# Side-chain changes in a minibinder against an archaeal ACT domain protein

The starting design was an 84-residue minibinder that laid its second and third helices across the strands and neighboring loops of an archaeal ACT domain protein.

Target sequence: MENENIITQLSIFVSNEPGRLAAIASVLGDFKINIKGFNLAESSEFGILRTIVDEPDRAFEQIRSKGMIVKKTDMIAVALGDSPGSFFVAADVLGRSKINVEYAYAYSGKNLNYLFVKVDDIDKAIKVLKEAKIRLIKRSEI

Starting binder sequence: HLSRDEVVDRLAEAVRRQARADGKSEGDVEENAYWAEQVTNAVFDRLGHEPFAPVSEKAKKSWVFGLKQHFGVSPADVLAVANQ

Predicted complex (target, then binder):
């Protein structure tokens, strides 16, 4: 069984052109899939739209069925407190443990802030963050 | 210089090797290879490729970006194929 703190991100390889975000949002909206966070990584010719949704397997199949280039990517989600130091504590633990953060992006919900993090060693990251008493979001909580 | 099909096949094979090194199941290895083929072809479809000509620098950069970001393939492994 996969670890409950591994969060599935969808990574969609897109041409760098107008309308691409609206097309993906339309697919998700048509199937009533809620976006919980997103990030767009760009190069001059292409981009990677990264999104975390409430039903990732269904979203994957629907996006793929429309001919879009989509992959599942394993992430973690760190629950952040309201204090200014919450991000630093998580980042410091990962850095001291020699875990590279490839990228991260935040999502602010009504009651809780999340930091979605892509790391090079996800199992080690989960272990060291839990040992430091940093709350990780469970897949079922997305 | 490699044909388009040869580039697609060799980049997909580089992705298989990386997925196996990462301990992925054979099902996941082949899924990654499929998506590498799609990414490689999407770059060719947009930027073009002339038979017998070297791959453009924009194509090389696009593959390094896409294949590293999705699959963790090193830029050196991508360029070893793309520079042929």
């Amino acid at each position: 069984m996969e670890n409950e703190n591994i969060i599935t991100q969808l990574s969609i390889f897109v041409s760098n052109e107008p309308g691409r975000l609206a097309a993906i949002a339309s697919v998700l909206g048509d199937f009533k899939i809620n976006i919980k966070g997103f990030n767009l990584a760009e190069s001059s010719e292409f981009g990677i739209l990264r999104t975390i949704v409430d039903e990732p397997d269904r979203a994957f199949e629907q996006i793929r069925s429309k001919g879009m280039i989509v992959k599942k990517t394993d992430m973690i989600a760190v629950a952040l407190g309201d204090s200014p130091g919450s991000f630093f504590v998580a980042a410091d633990v990962l850095g001291r443990s020699k875990i590279n953060v490839e990228y991260a992006y935040a999502y602010s919900g009504k009651n809780l802030n999340y930091l979605f993090v892509k790391v090079d060693d996800i199992d080690k990251a989960i272990k060291v963050l839990k040992e430091a008493k940093i709350r990780l979001i469970k897949r079922s909580e997305i | 210089h490699l044909s388009r099909d040869e580039v697609v096949d060799r980049l997909a094979e580089a992705v298989r090797r990386q997925a196996r090194a990462d301990g992925k199941s054979e099902g996941d290895v082949e899924e990654n290879a499929y998506w590498a083929e799609q990414v490689t072809n999407a770059v060719f479809d947009r930027l073009g490729h002339e038979p017998f000509a070297p791959v453009s620098e924009k194509a090389k950069k696009s593959w390094v970006f896409g294949l590293k970001q999705h699959f963790g393939v090193s830029p050196a492994d991508v360029l070893a194929v793309a520079n042929q």

All structures and changes in binding described here were predicted, not measured.

On helix 2, binder W35 and Q38 rested against target I69, V39 and V43 covered target F13, and R46 formed a salt bridge with target E17. On helix 3, binder F65 lay across target A41, E42, S43, G47 and I48, while Q69 and H70 also met target I48.

## Trial 1: A42I and R46Q

This pair ranked far worse than the start, and no reliable complex was predicted. On helix 2, binder A42 had only grazed target F13, F46 and I69. Isoleucine may have crowded that space, or glutamine may have cost the salt bridge to target E17; the two effects could not be separated.

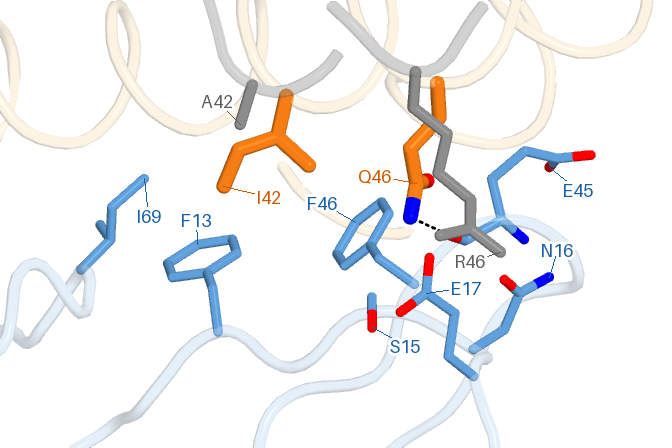
A42I and R46Q near target F13, E17, F46 and I69, with old side chains gray, new ones orange and target residues blue. In every panel, a dashed line is a polar contact in that particular model; only those that persist from model to model count as bonds in the text.

## Trial 2: F65H

Predicted binding was greatly reduced. Binder F65 had spanned the surface from target A41 to I48, and the histidine variant could not be placed with confidence. A smaller, more polar ring probably covered this patch less well.

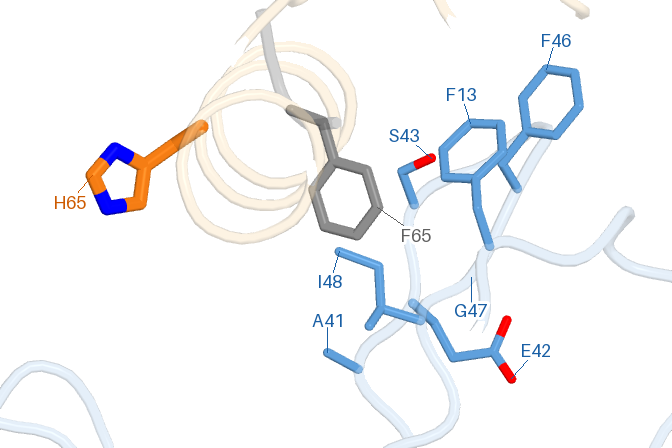
F65H laid onto the earlier design's pose, near target A41, S43, G47 and I48.

## Trial 3: H70L

This mutation ranked better and became the running best. On helix 3, leucine kept histidine's contacts with target S11 and I48 and added target F13, although binder W35 lost touch with target V70. A nonpolar side chain plausibly suited the hydrophobic surface of F13 and I48 better than a ring with polar nitrogens.

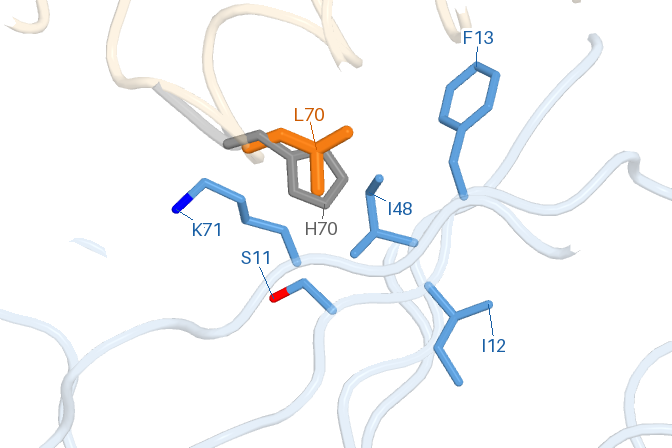
H70L beside target S11, F13 and I48.

## Trial 4: F71W

Predicted binding was essentially unchanged, so binder F71 stayed. Either ring on helix 3 leaned against target K71. Hydrogen bonds appeared from binder R46 to the target N16 backbone and from the binder L70 backbone to target K71, without evident benefit.

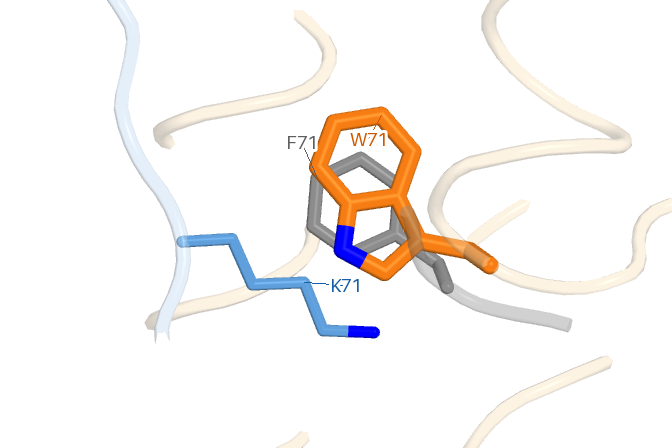
F71W next to target K71.

## Trial 5: V43W

The variant underperformed the running best by a wide margin in silico. Binder V43, on helix 2, had nestled against target F13 and F46, and with tryptophan no dependable arrangement emerged. The double ring was probably too large for that space.

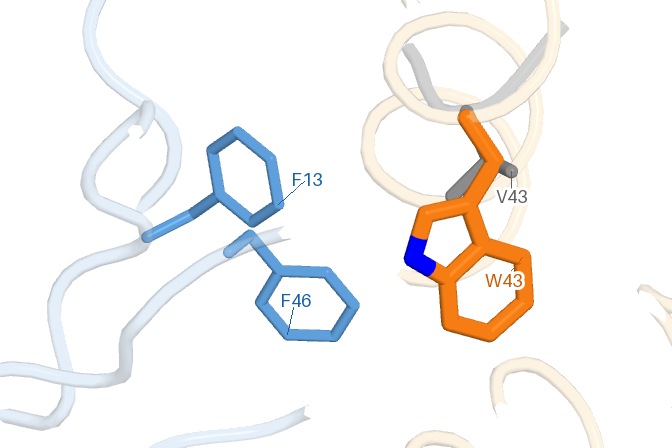
V43W with target F13 and F46.

## Trial 6: K58M

This variant ranked about level with the running best and was not kept. On helix 3, methionine preserved lysine's packing against target E45 but gave up the salt bridge. That charge pair apparently added little, as is common when water competes for both partners.

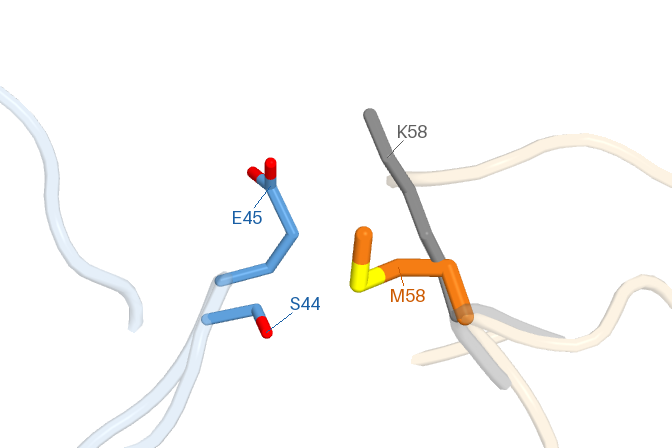
K58M near target S44 and E45.

## Trial 7: V43F

The mutation was computed to be strongly unfavorable. As with tryptophan, replacing the valine that met target F13 and F46 left no convincing complex. Aromatic rings often pair well, but this site seemed to lack room for another.

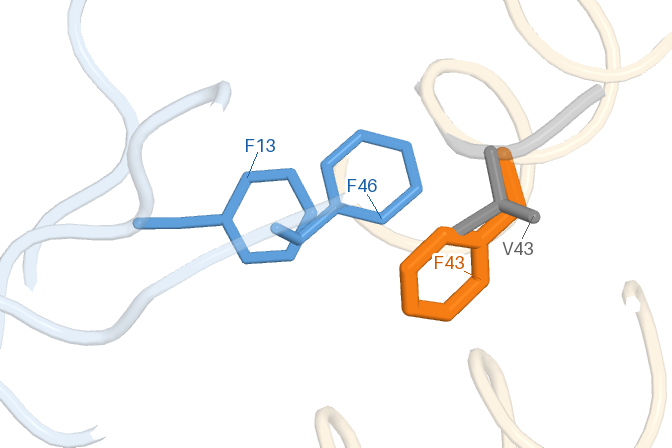
V43F beside target F13 and F46.

## Trial 8: V39F

Predicted binding fell sharply. Binder V39, one helical turn from V43, had pressed on target F13, and the mutant's placement was uncertain. The larger side chain may have held helix 2 away from the target's strands.

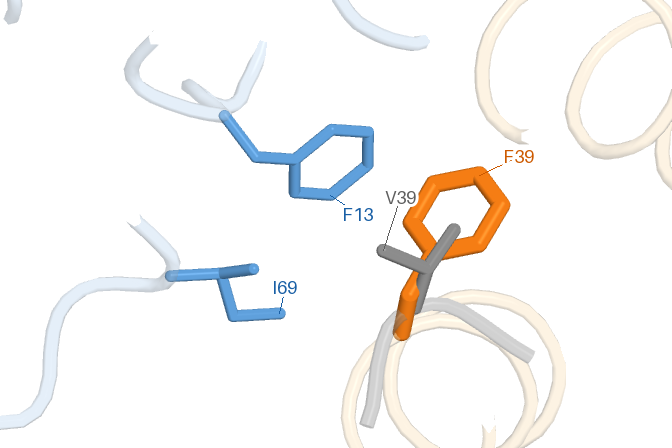
V39F near target F13 and I69.

## Trial 9: N32M and Q69E

Together these ranked worse than the running best. On helix 2, methionine lost the hydrogen bond from binder N32 to target K71. On helix 3, E69 stayed against target I48, turned a hydrogen bond with target R50 into a salt bridge, and added hydrogen bonds to target S11 and Y103. The lost bond or the cost of partly burying a charge may have outweighed those gains, but neither mutation was tested alone.

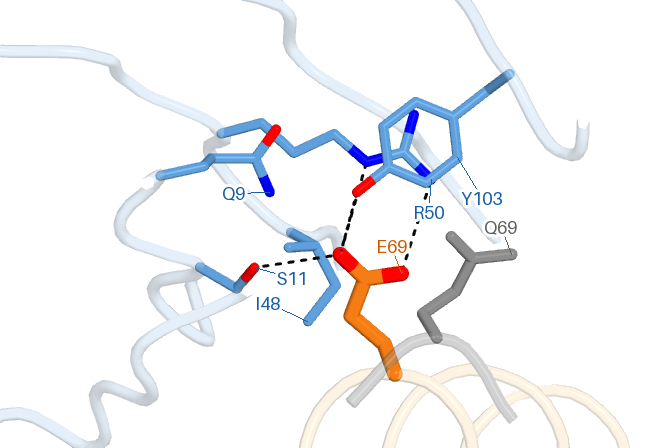
Q69E among target S11, I48, R50 and Y103.

## Trial 10: N32D

The change was computed to be about neutral, and binder N32 remained. Aspartate replaced the hydrogen bond to target K71 with a salt bridge, but binder K24 now lay near that same positive charge. Attraction and repulsion may have cancelled.

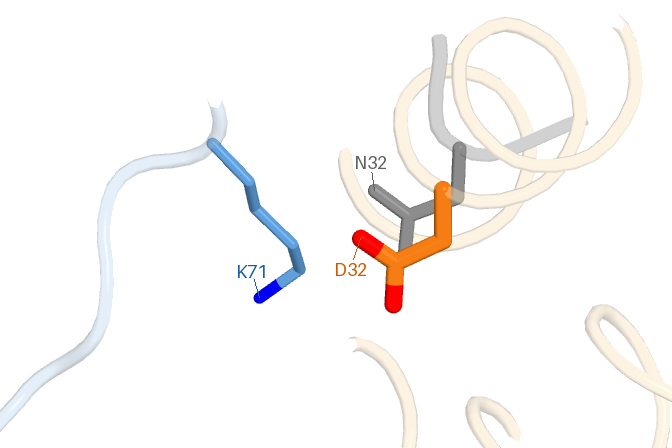
N32D beside target K71.

## Trial 11: L47S and F65H

This pair underperformed in silico. Serine on helix 2 gave up leucine's contact with target E45, and binder R46 lost its salt bridges to target E17 and E45. Binder H65 kept most of phenylalanine's contacts and hydrogen-bonded to the target A41 backbone. Trial 2 made histidine a likely contributor to the decline, although serine may have shared in it.

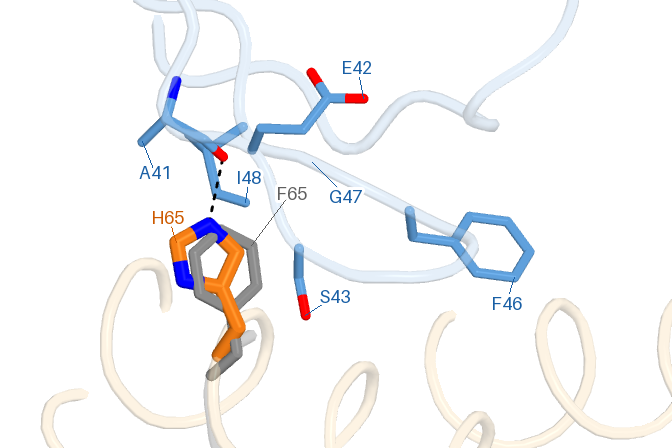
F65H against target A41, S43, G47 and I48.

## Trial 12: Q38F and R46S

The double mutant ranked far worse, with no trustworthy bound structure. On helix 2, binder Q38 had touched target I69, and R46 had reached target S15, E17, E45 and F46. Serine lacks that reach and charge, while phenylalanine adds bulk; either could have mattered.

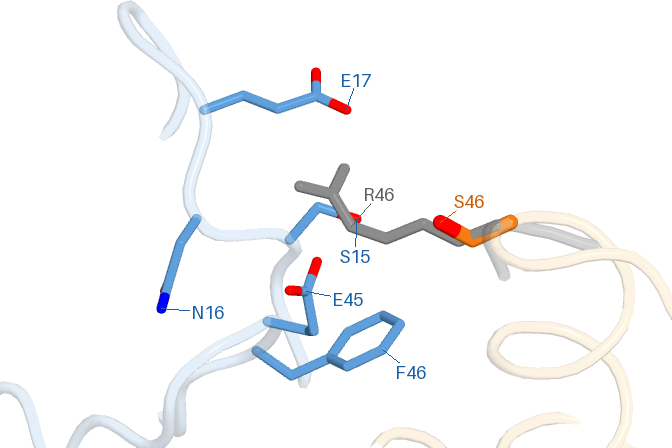
R46S laid onto the earlier design's pose, near target S15, E17, E45 and F46.

## Trial 13: Q38Y and F65I

These mutations were computed to be highly unfavorable, and the binder's position became unclear. Branched isoleucine may have been a poor substitute for the flat ring over target G47 and I48, or tyrosine may have fitted badly beside target I69.

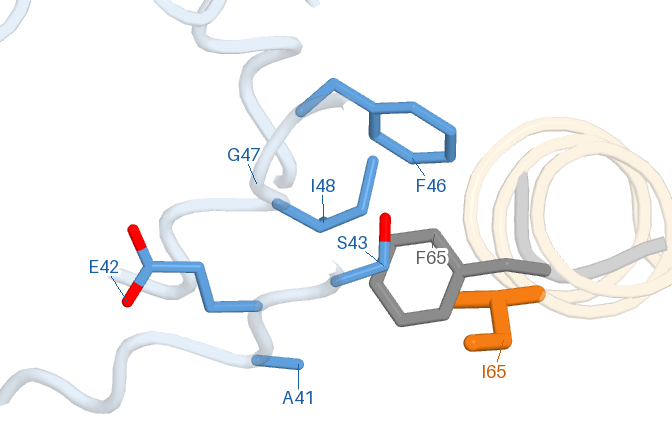
F65I near target A41, S43, G47 and I48.

## Trial 14: R46H

Predicted binding stayed about the same, and the running best stood. Histidine retained the contact with target F46 but lost target S15 and the salt bridges to target E17 and E45. Arginine's charge pairs therefore seemed dispensable, which cautioned against blaming their loss for trials 1 and 12.

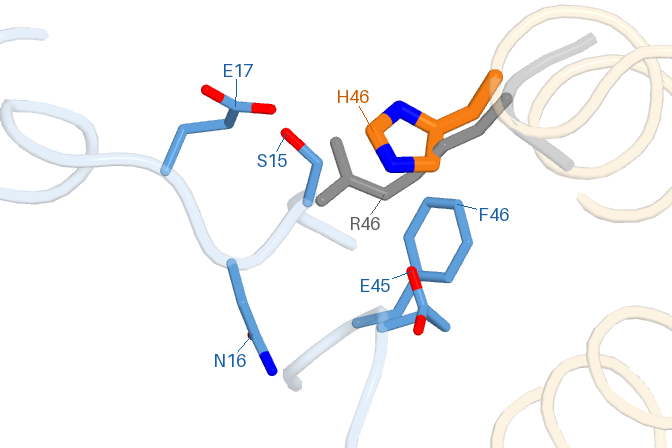
R46H with target S15, E17, E45 and F46.

## Trial 15: V39P and V43T

This combination heavily underperformed in silico and yielded no credible complex. Both binder valines had covered target F13. Proline can disrupt a helix, and threonine puts a hydroxyl where valine has a methyl, so either could have disturbed this nonpolar contact.

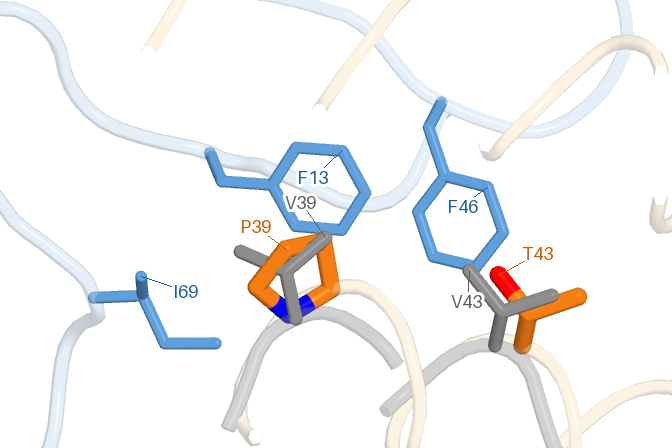
V39P and V43T laid onto the earlier design's pose, near target F13, F46 and I69.

## Trial 16: R46K

Predicted binding improved, and R46K joined H70L in the running best. Lysine gave up target E17 but kept the salt bridge with target E45 and the packing on target F46. It also hydrogen-bonded to target S15 and the E45 backbone, suggesting that its compact charged tip fitted between these loops better than arginine's broad one.

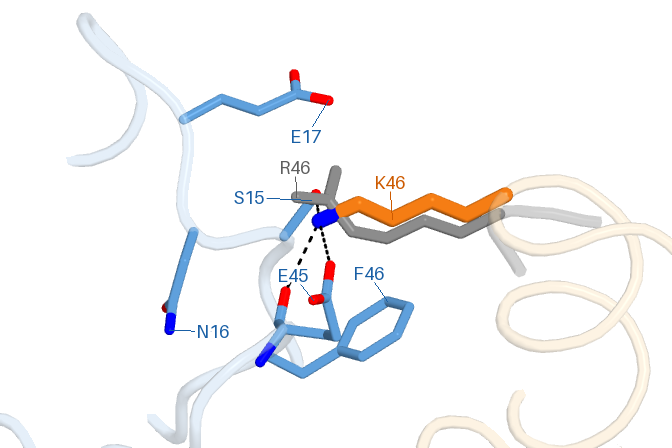
R46K among target S15, E17, E45 and F46.

## Trial 17: V39A and K58A

The pair ranked far below the running best, and its binding geometry was unresolved. Alanine shortened the side chains that had met target F13 and E45. Since K58M had shown little need for that charge, lost packing at either binder position seemed the likelier cause.

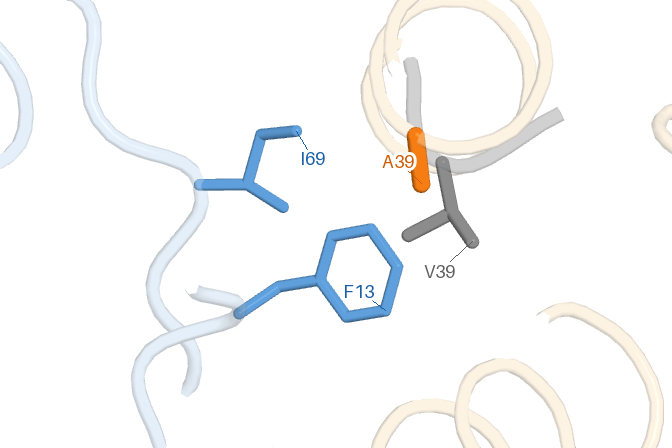
V39A beside target F13 and I69.

## Trial 18: F65Y

This mutation was computed to be unfavorable. Tyrosine kept most of the original ring's packing and hydrogen-bonded to the target A41 backbone, as histidine had in trial 11. The bond perhaps did not repay the cost of taking a polar group out of water.

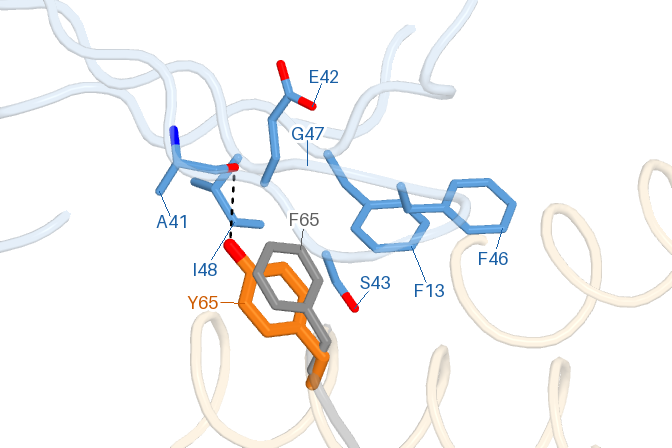
F65Y against target A41, E42, S43, G47 and I48.

## Trial 19: W35V and Q69G

This variant far outperformed the running best in silico, and both mutations were kept. On helix 2, binder W35 had rested on target R64 and I69, which valine only brushed. On helix 3, glycine lost the hydrogen bond to target R50 and most contact with target I48. Meanwhile, binder Y34 gained target R64, and binder F65 gained target F13 and F46. Removing bulk may have let the helices settle more snugly, though neither mutation could be credited alone.

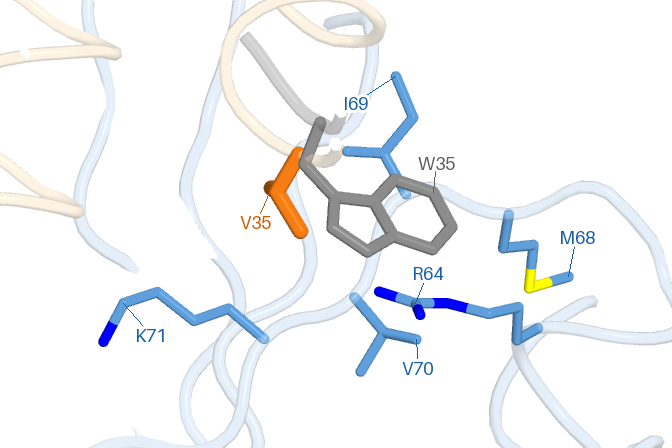
W35V near target R64, I69, V70 and K71.

## The design with W35V, R46K, Q69G and H70L

The best design overall came from trial 19 and ranked far better than the start, with a confidently predicted interface.

Final binder sequence: HLSRDEVVDRLAEAVRRQARADGKSEGDVEENAYVAEQVTNAVFDKLGHEPFAPVSEKAKKSWVFGLKGLFGVSPADVLAVANQ

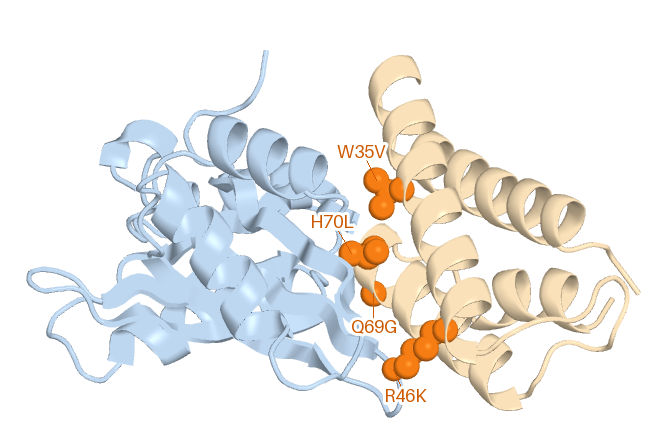
The whole final complex, with the target pale blue, the binder pale orange and side chains that differ from the start as orange spheres.

## What this target wants from a binder

The predictions favored close nonpolar packing over target F13, F46 and I48. The binder supplied it with valines at 39 and 43, phenylalanine at 65 and leucine at 70. Beside that patch, lysine did best at binder position 46, linking target S15 and E45. Valine at binder 35 and glycine at 69 were favored as a pair, despite making little contact themselves.

The predictions argued against aromatic bulk at binder 39 or 43 and against more polar rings at 65. Proline or alanine at 39, threonine at 43, isoleucine at 42 or 65, and aromatics at 38 all appeared in strongly disfavored pairs, so their individual effects remained uncertain. Adding a salt bridge at binder 32 or removing one at 58 made little difference, suggesting that fit over the target's hydrophobic strands mattered more to predicted binding than extra charge pairs.